# Engineering an antibody Fv against an HMA domain-containing protein

The target, an HMA domain-containing protein: MLLNLLQQKKVRSHIPVQWVCIAAQFLSNNHMHDLIFNIKNLTCDACVKVSMITLRKLPGVTDVSVDISTGAARLTSEKLIHPNDVTEALKNKGYDVAF

The starting antibody: VH: QVQLVQSGAEVKKPGSSVKVSCKASGGSLSNSLVSWVRQAPGQGLEWMGWIIPSHGEINYAQKFQGRVIITADESSNTAYMELNSLKSEDTAVYYCAKEYSYTAEDSSGTLLGALDIWGQGTMVTVSS VL: DIVLTQTPLSLPVSLGDQASISCRSSQSLVDSNGNTDLHWYLQKPGQSPKLLIYKVSNRFSGVPDRFSGSGSGTDFTLKISRVEAEDLGVYFCSQVDEDFRTTFGAGTKLELK

A model of the two together, with the target as the first chain:
């Protein structure tokens, strides 16, 4: 890993600090992204479970939260997820989405 | 009150398959999460998988992936579990169970996986 | 995979004793919403399991208040304040993850001395 080389002082002194900072920024940009939206017509426990399972199948999703009483939803992922992908996935299960 | 009634005991040979049924009365399974759990003689409980019949959503335990098929027929209010390529260690009582729903306390839809209604169990014996 | 370790595996008692059963998880059971889906079941001899306690500490309908559940994170306990004959059997803890997959502990047999 590039950071291990830098920590071992085997990295040449000419490598600028901004280059190290750019590498750290790339590593941090692989962290979590939140998408917040509302799911319509959630009328039962199974509806919430299916919605959550469907959203967790989207690439990189790590957490899903859905409030059955309001339809408020939050999706946390390792990579950006396009709102259209959420809309289409839930529409295929019979649910409309509002962002 | 929902009741789950399972099919009768079976004796099977190694390499064959078994299909256990789980019929609900007093309520619909369609919007329930239905799990299958087995218990070998003198042993603990082992979760096999679940189905949500209204959507056909299914999840299998890794140990049984490729050997178990869980299905449901909403018109007959019945769930099924089929286990293929039977071995002697598959000798067990097989239970269906449905999930407890308590949305009034937790409206966010976070997990409510407590199993409140259990079938009577189906003994499957695998012997040569 | 999450492992639930129950101790003891066998718990001999006299009627009227207090009993305490431990369930320890290999990782925290607190989910992203702060919920803990740890449940307790009793299986009496010759019967299907029955739900006793859900979400750590909530008694299921019809369960006597001599049963209580407690704990957090990785360490959970079921207590019976005064054991009655109808309480004998095998106690299982279970956890359910965010894909609604269930794991059971190995069980604790509550039996007469």

The site centers on a helical stretch of the target, where hydrophobic Val50 and Ile53 lie among charged Asp45, Lys49, Arg56 and Lys57. Nearby are a strand bearing Asp63 and Ser65 and a loop bearing Ile68. In the starting antibody, heavy-chain Trp50 and Ile52 and light-chain Phe100 rest against the helix, while light-chain CDR-L1 meets the strand.

Every structure here is a prediction, and every outcome is derived from those models rather than from measurement. Residues are numbered sequentially along each chain. Each variant is built on and compared with the reference, the best design so far.

## 1. Heavy-chain H55N and S107L

This pair is computed to be strongly unfavorable. In the reference, heavy-chain His55 of CDR-H2 lies against target Val50 and hydrogen-bonds to Tyr95, while heavy-chain Ser107 of CDR-H3 only grazes the target around Ile68. Losing the histidine ring or adding leucine's bulk could be responsible, but the variant cannot be placed reliably on the target.

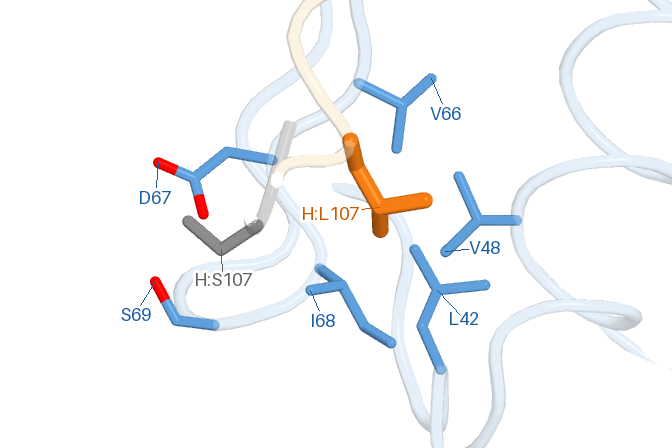
Heavy-chain S107L overlaid on the reference pose, with the old side chain gray, the new one orange, and target residues including Val66, Asp67 and Ile68 blue. Throughout, dashed lines are the polar contacts of just the one model drawn; a bond that most other predictions lack is treated as absent in the text.

## 2. Light-chain S32V and D99R

Together these mutations are computed to be unfavorable. Light-chain Val32 in CDR-L1 contacts target Asp63, as serine does. In CDR-L3, Asp99 forms a salt bridge with target Arg56, whereas Arg99 hydrogen-bonds to that residue's backbone. The lost charge pairing is a plausible cost, though the valine may contribute.

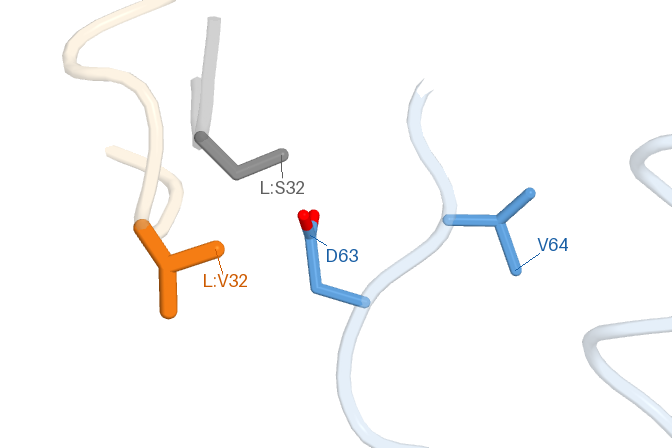
Light-chain S32V beside target Asp63 and Val64.

## 3. Heavy-chain S108D and light-chain F100Y

The computed effect of this pair is unfavorable. Heavy-chain Ser108 brushes the target near Asp67, and aspartate makes no lasting contact. Light-chain Tyr100 keeps the phenylalanine's packing against target Lys49 and Ile53. These contacts leave the decline unexplained.

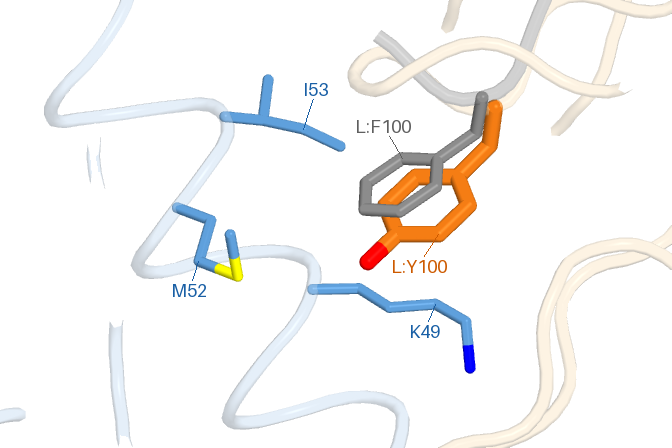
Light-chain F100Y with target Lys49, Met52 and Ile53.

## 4. Heavy-chain T103S and D106S, light-chain N33Q and E98K

This combination is computed to be favorable and becomes the reference. Neither new heavy-chain serine holds a contact with the target. Light-chain Gln33 still touches target Ser65 but lacks the asparagine's hydrogen bond, while light-chain Ser32 exchanges packing for a hydrogen bond to target Asp63.

Light-chain Lys98 still lies against target Arg56, but the glutamate's salt bridge gives way to a pairing of like charges. In return, a negative charge near target Asp63 disappears. That relief may help, although no single mutation can be credited.

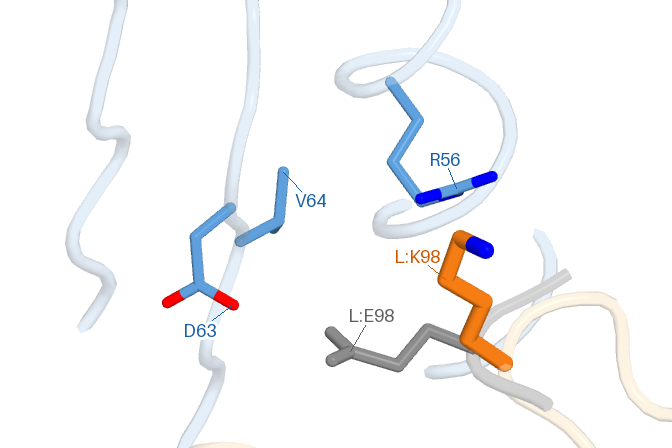
Light-chain E98K with target Arg56, Asp63 and Val64.

## 5. Heavy-chain G113N

This single mutation is computed to be favorable and is carried forward. Glycine at this CDR-H3 position has no stable target contact, whereas asparagine hydrogen-bonds to target Lys49. Heavy-chain Leu111 also gains packing against target Asp45. An amide oxygen suits a lysine's ammonium group, and the gains appear to outweigh two losses: heavy-chain Leu33 leaves target Lys49, and heavy-chain Tyr102 loses its backbone hydrogen bond to target Asp45.

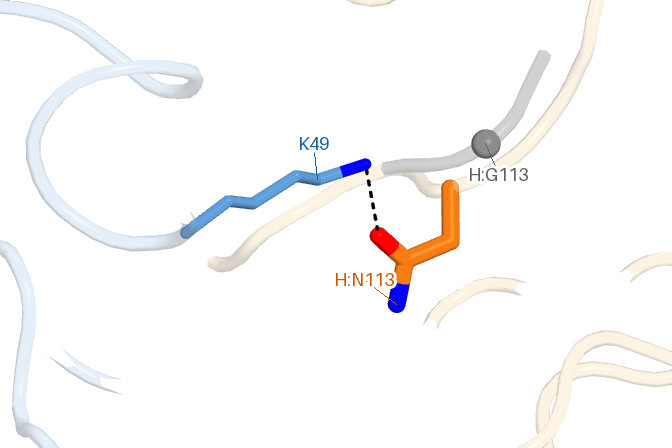
Heavy-chain G113N beside target Lys49.

## 6. Heavy-chain S32M, S108D and L111K, light-chain F100L

The variant is computed to be strongly unfavorable. In the reference, heavy-chain Ser32 and Ser108 make little or no contact, but heavy-chain Leu111 nestles among target Asp45, Val48, Lys49 and Ile68. Light-chain Phe100 covers target Lys49, Met52 and Ile53. A new charge in the first patch and a lost ring in the second could both disrupt packing, though no dependable model of the complex emerges.

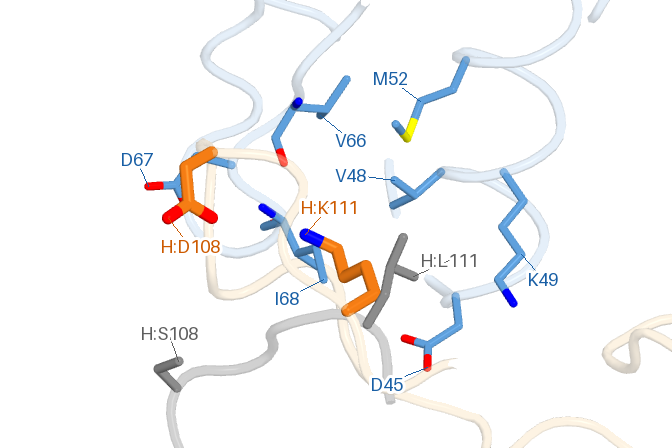
Heavy-chain L111K and S108D overlaid on the reference pose, near target Val48, Lys49, Asp67 and Ile68.

## 7. Heavy-chain E57D and light-chain F100L

These mutations are computed to be highly unfavorable. Heavy-chain Asp57 in CDR-H2 preserves the glutamate's salt bridges to target Lys57 and Lys93. Light-chain Leu100 still reaches target Lys49 but loses Met52 and Ile53. This suggests that leucine cannot span the hydrophobic surface the ring covers, although shortening the acid may also matter.

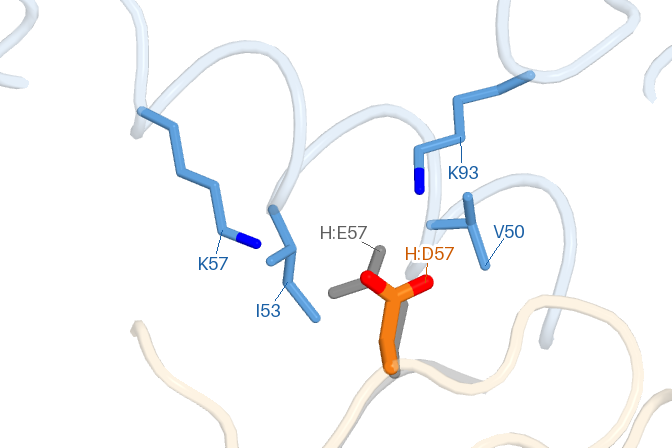
Heavy-chain E57D with target Val50, Ile53, Lys57 and Lys93.

## 8. Heavy-chain Y102A

This mutation is computed to be roughly neutral, and the reference keeps its tyrosine. Alanine gives up the ring's contact with target Ile68, while heavy-chain Leu33 regains target Lys49. Either the ring contributes little in this background or the changes offset each other.

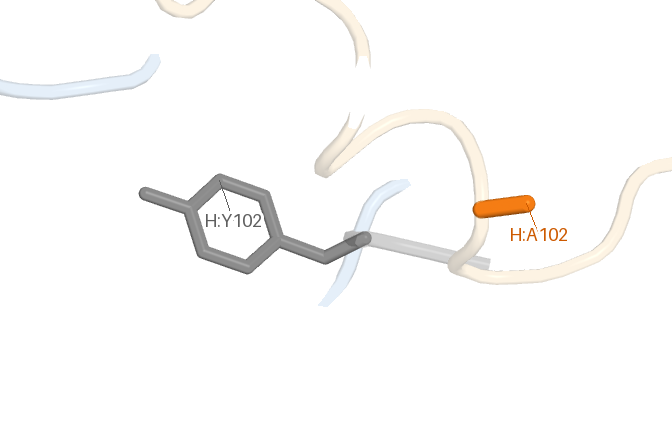
Heavy-chain Y102A, with the reference antibody overlaid on the variant's pose.

## 9. Heavy-chain L111A

Shortening this side chain is computed to be unfavorable. Alanine retains contact with target Asp45 but cannot reach Val48, Lys49 or Ile68. Heavy-chain Leu33 returns to target Lys49, evidently without making up the difference. Because the mutation stands alone, it supports a role for leucine's nonpolar bulk between the target's helix and loop.

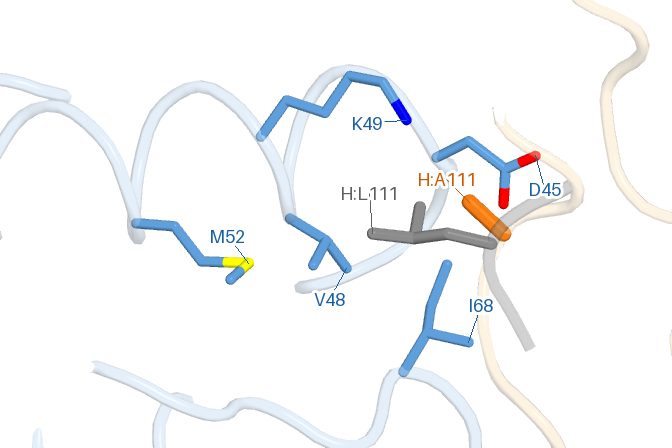
Heavy-chain L111A among target Asp45, Val48, Lys49, Met52 and Ile68.

## 10. Heavy-chain N31P and W50H

The computed result for this pair is strongly unfavorable. Heavy-chain Pro31 in CDR-H1 touches target Cys44, as asparagine does. In CDR-H2, His50 loses the tryptophan's contact with target Ile53, and heavy-chain Glu57 now packs there. The smaller, more polar ring is a likely cause, but proline may also constrain its loop.

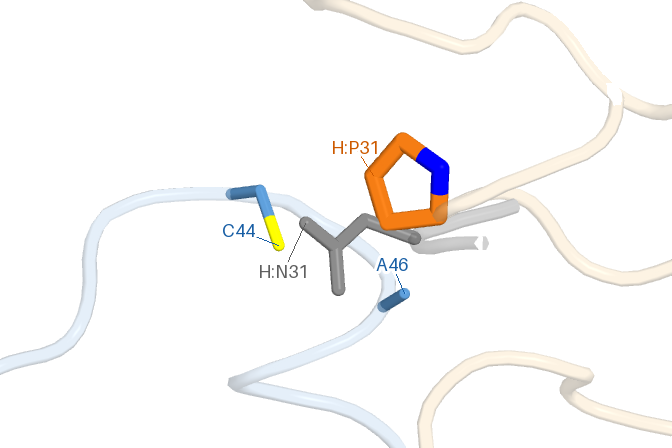
Heavy-chain N31P beside target Cys44 and Ala46.

## 11. Heavy-chain E99I and Y100E

This pair is computed to be favorable, and both mutations enter the reference. Heavy-chain Ile99 gives up the glutamate's salt bridge to target Lys49 and settles against Asp45. Heavy-chain Tyr100 only skims that aspartate, and its replacement makes no persistent contact.

The effects extend from CDR-H3 to CDR-H1. Heavy-chain Asn31 gains backbone-to-backbone hydrogen bonds with target Asp45 and Ala46, and heavy-chain Ser32 packs against the aspartate as heavy-chain Leu111 releases it. Closer seating of CDR-H1 may more than repay the lost salt bridge.

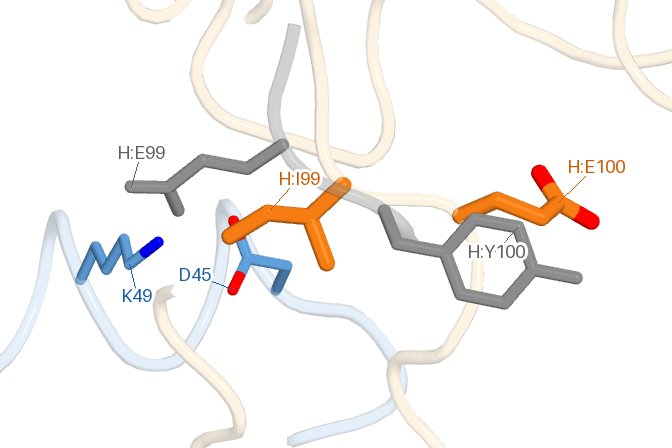
Heavy-chain E99I and Y100E with target Asp45 and Lys49.

## 12. Heavy-chain S32M and Y102I, light-chain D99I and F100S

This set is computed to be strongly unfavorable. In the current reference, heavy-chain Tyr102 spreads across target Thr43, Cys44, Asp45, Val48 and Ile68. The variant removes that ring and the ring of light-chain Phe100, and enlarges heavy-chain Ser32 beside target Asp45. Light-chain Asp99 by now scarcely meets target Arg56. Disrupted packing is plausible, but the variant's placement is too uncertain to confirm it.

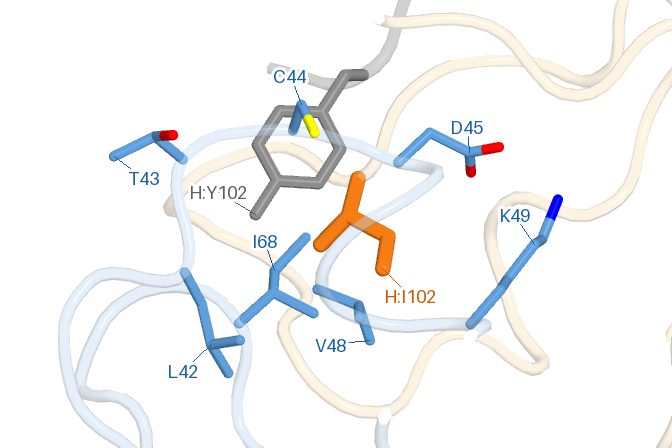
Heavy-chain Y102I overlaid on the reference pose, near target Thr43, Cys44, Asp45, Val48 and Ile68.

## 13. Heavy-chain S32Y and S106R

Together these are computed to be highly unfavorable. Heavy-chain Arg106, like serine, stays at the fringe near target Ser69. Heavy-chain Tyr32 loses the serine's packing against target Asp45 and merely brushes Ala46. Heavy-chain Asn31, Leu33 and Ile99 also lose their interactions with that aspartate, suggesting that the large ring unseats CDR-H1.

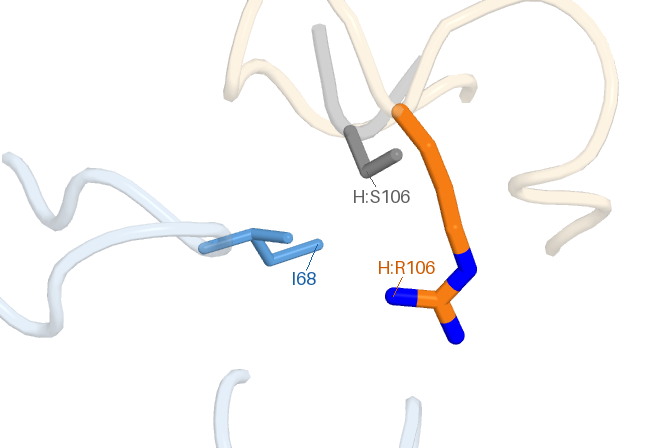
Heavy-chain S106R near target Ile68.

## 14. Heavy-chain I99L

This exchange of isomers is computed to be strongly unfavorable. Leucine lies against target Lys49 instead of Asp45. Heavy-chain Asn31 and Leu33 lose their backbone hydrogen bonds to that aspartate, Ser32 loses its packing, and heavy-chain Glu100 brings a like charge close to it. New hydrogen bonds from heavy-chain His55 and Ser101 to target Tyr95 and Asp45, respectively, do not compensate. Isoleucine's branching next to the backbone seems to support a fit that hydrophobicity alone cannot.

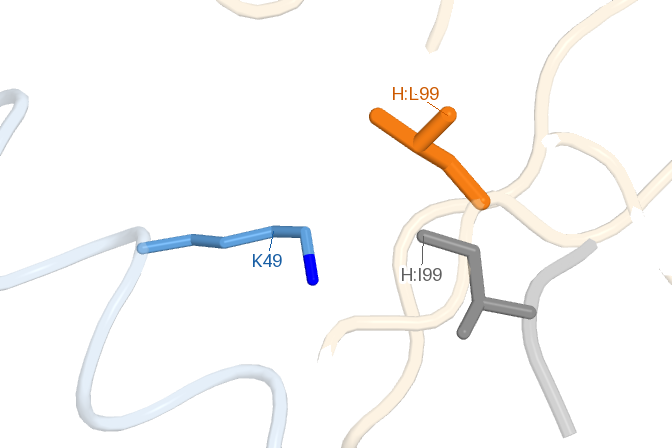
Heavy-chain I99L beside target Lys49, with the reference antibody overlaid on the variant's pose.

## 15. Heavy-chain H55W, Y102W and N113Q, light-chain F100M

The combined effect is computed to be strongly unfavorable. In the reference, heavy-chain His55 contacts target Val50, Lys93 and Tyr95 and hydrogen-bonds to the Lys93 backbone. Heavy-chain Tyr102 and light-chain Phe100 supply broad packing, and heavy-chain Asn113 bonds to target Lys49. Larger rings, a longer amide and a flexible methionine could each disturb this fit, but the variant yields no trustworthy pose to distinguish them.

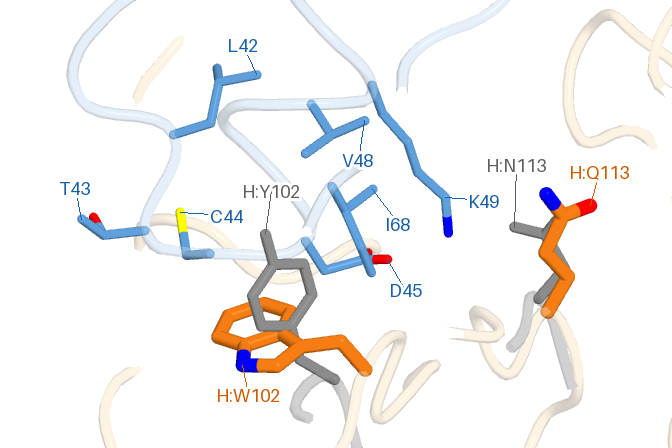
Heavy-chain Y102W and N113Q overlaid on the reference pose, near target Asp45, Val48, Lys49 and Ile68.

## The final design and what the predictions favor

The best design is variant 11: VH: QVQLVQSGAEVKKPGSSVKVSCKASGGSLSNSLVSWVRQAPGQGLEWMGWIIPSHGEINYAQKFQGRVIITADESSNTAYMELNSLKSEDTAVYYCAKIESYSAESSSGTLLNALDIWGQGTMVTVSS VL: DIVLTQTPLSLPVSLGDQASISCRSSQSLVDSQGNTDLHWYLQKPGQSPKLLIYKVSNRFSGVPDRFSGSGSGTDFTLKISRVEAEDLGVYFCSQVDKDFRTTFGAGTKLELK

It carries heavy-chain E99I, Y100E, T103S, D106S and G113N with light-chain N33Q and E98K. It is computed to be far more favorable than the start, and its interface is predicted with confidence.

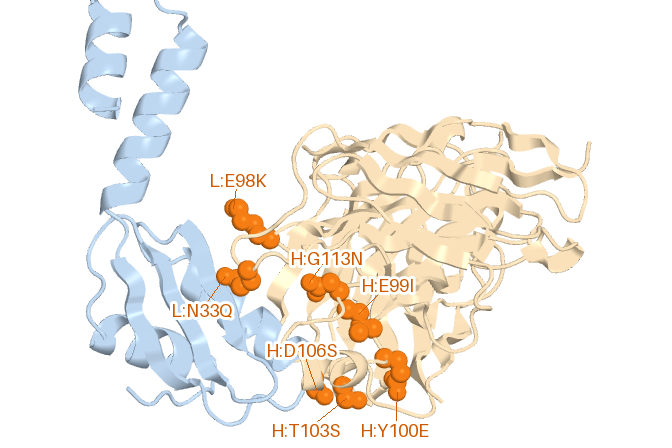
The final complex, with the target pale blue, the antibody pale orange, and side chains that differ from the start as orange spheres.

The clearest predicted preferences, each tested by a single mutation, lie in heavy-chain CDR-H3: isoleucine at 99 against target Asp45, leucine's bulk at 111 against target Val48 and Ile68, and asparagine at 113 bonding to target Lys49.

Combined mutations suggest further preferences. The models favor heavy-chain Trp50 and light-chain Phe100 as aromatic cover for target Ile53, heavy-chain His55 beside target Val50, and a small heavy-chain residue 32 that lets the CDR-H1 backbone approach target Asp45. At the edges, they retain an acid at heavy-chain 57 for target Lys57 and Lys93, and light-chain Ser32 as a hydrogen-bond partner for target Asp63.

The predictions argue against shrinking the hydrophobic residues on the helix, crowding CDR-H1, or assuming that similar side chains are interchangeable. They tolerate the loss of some salt bridges, and appear to reward close packing and well-placed hydrogen bonds around target Asp45 and Lys49.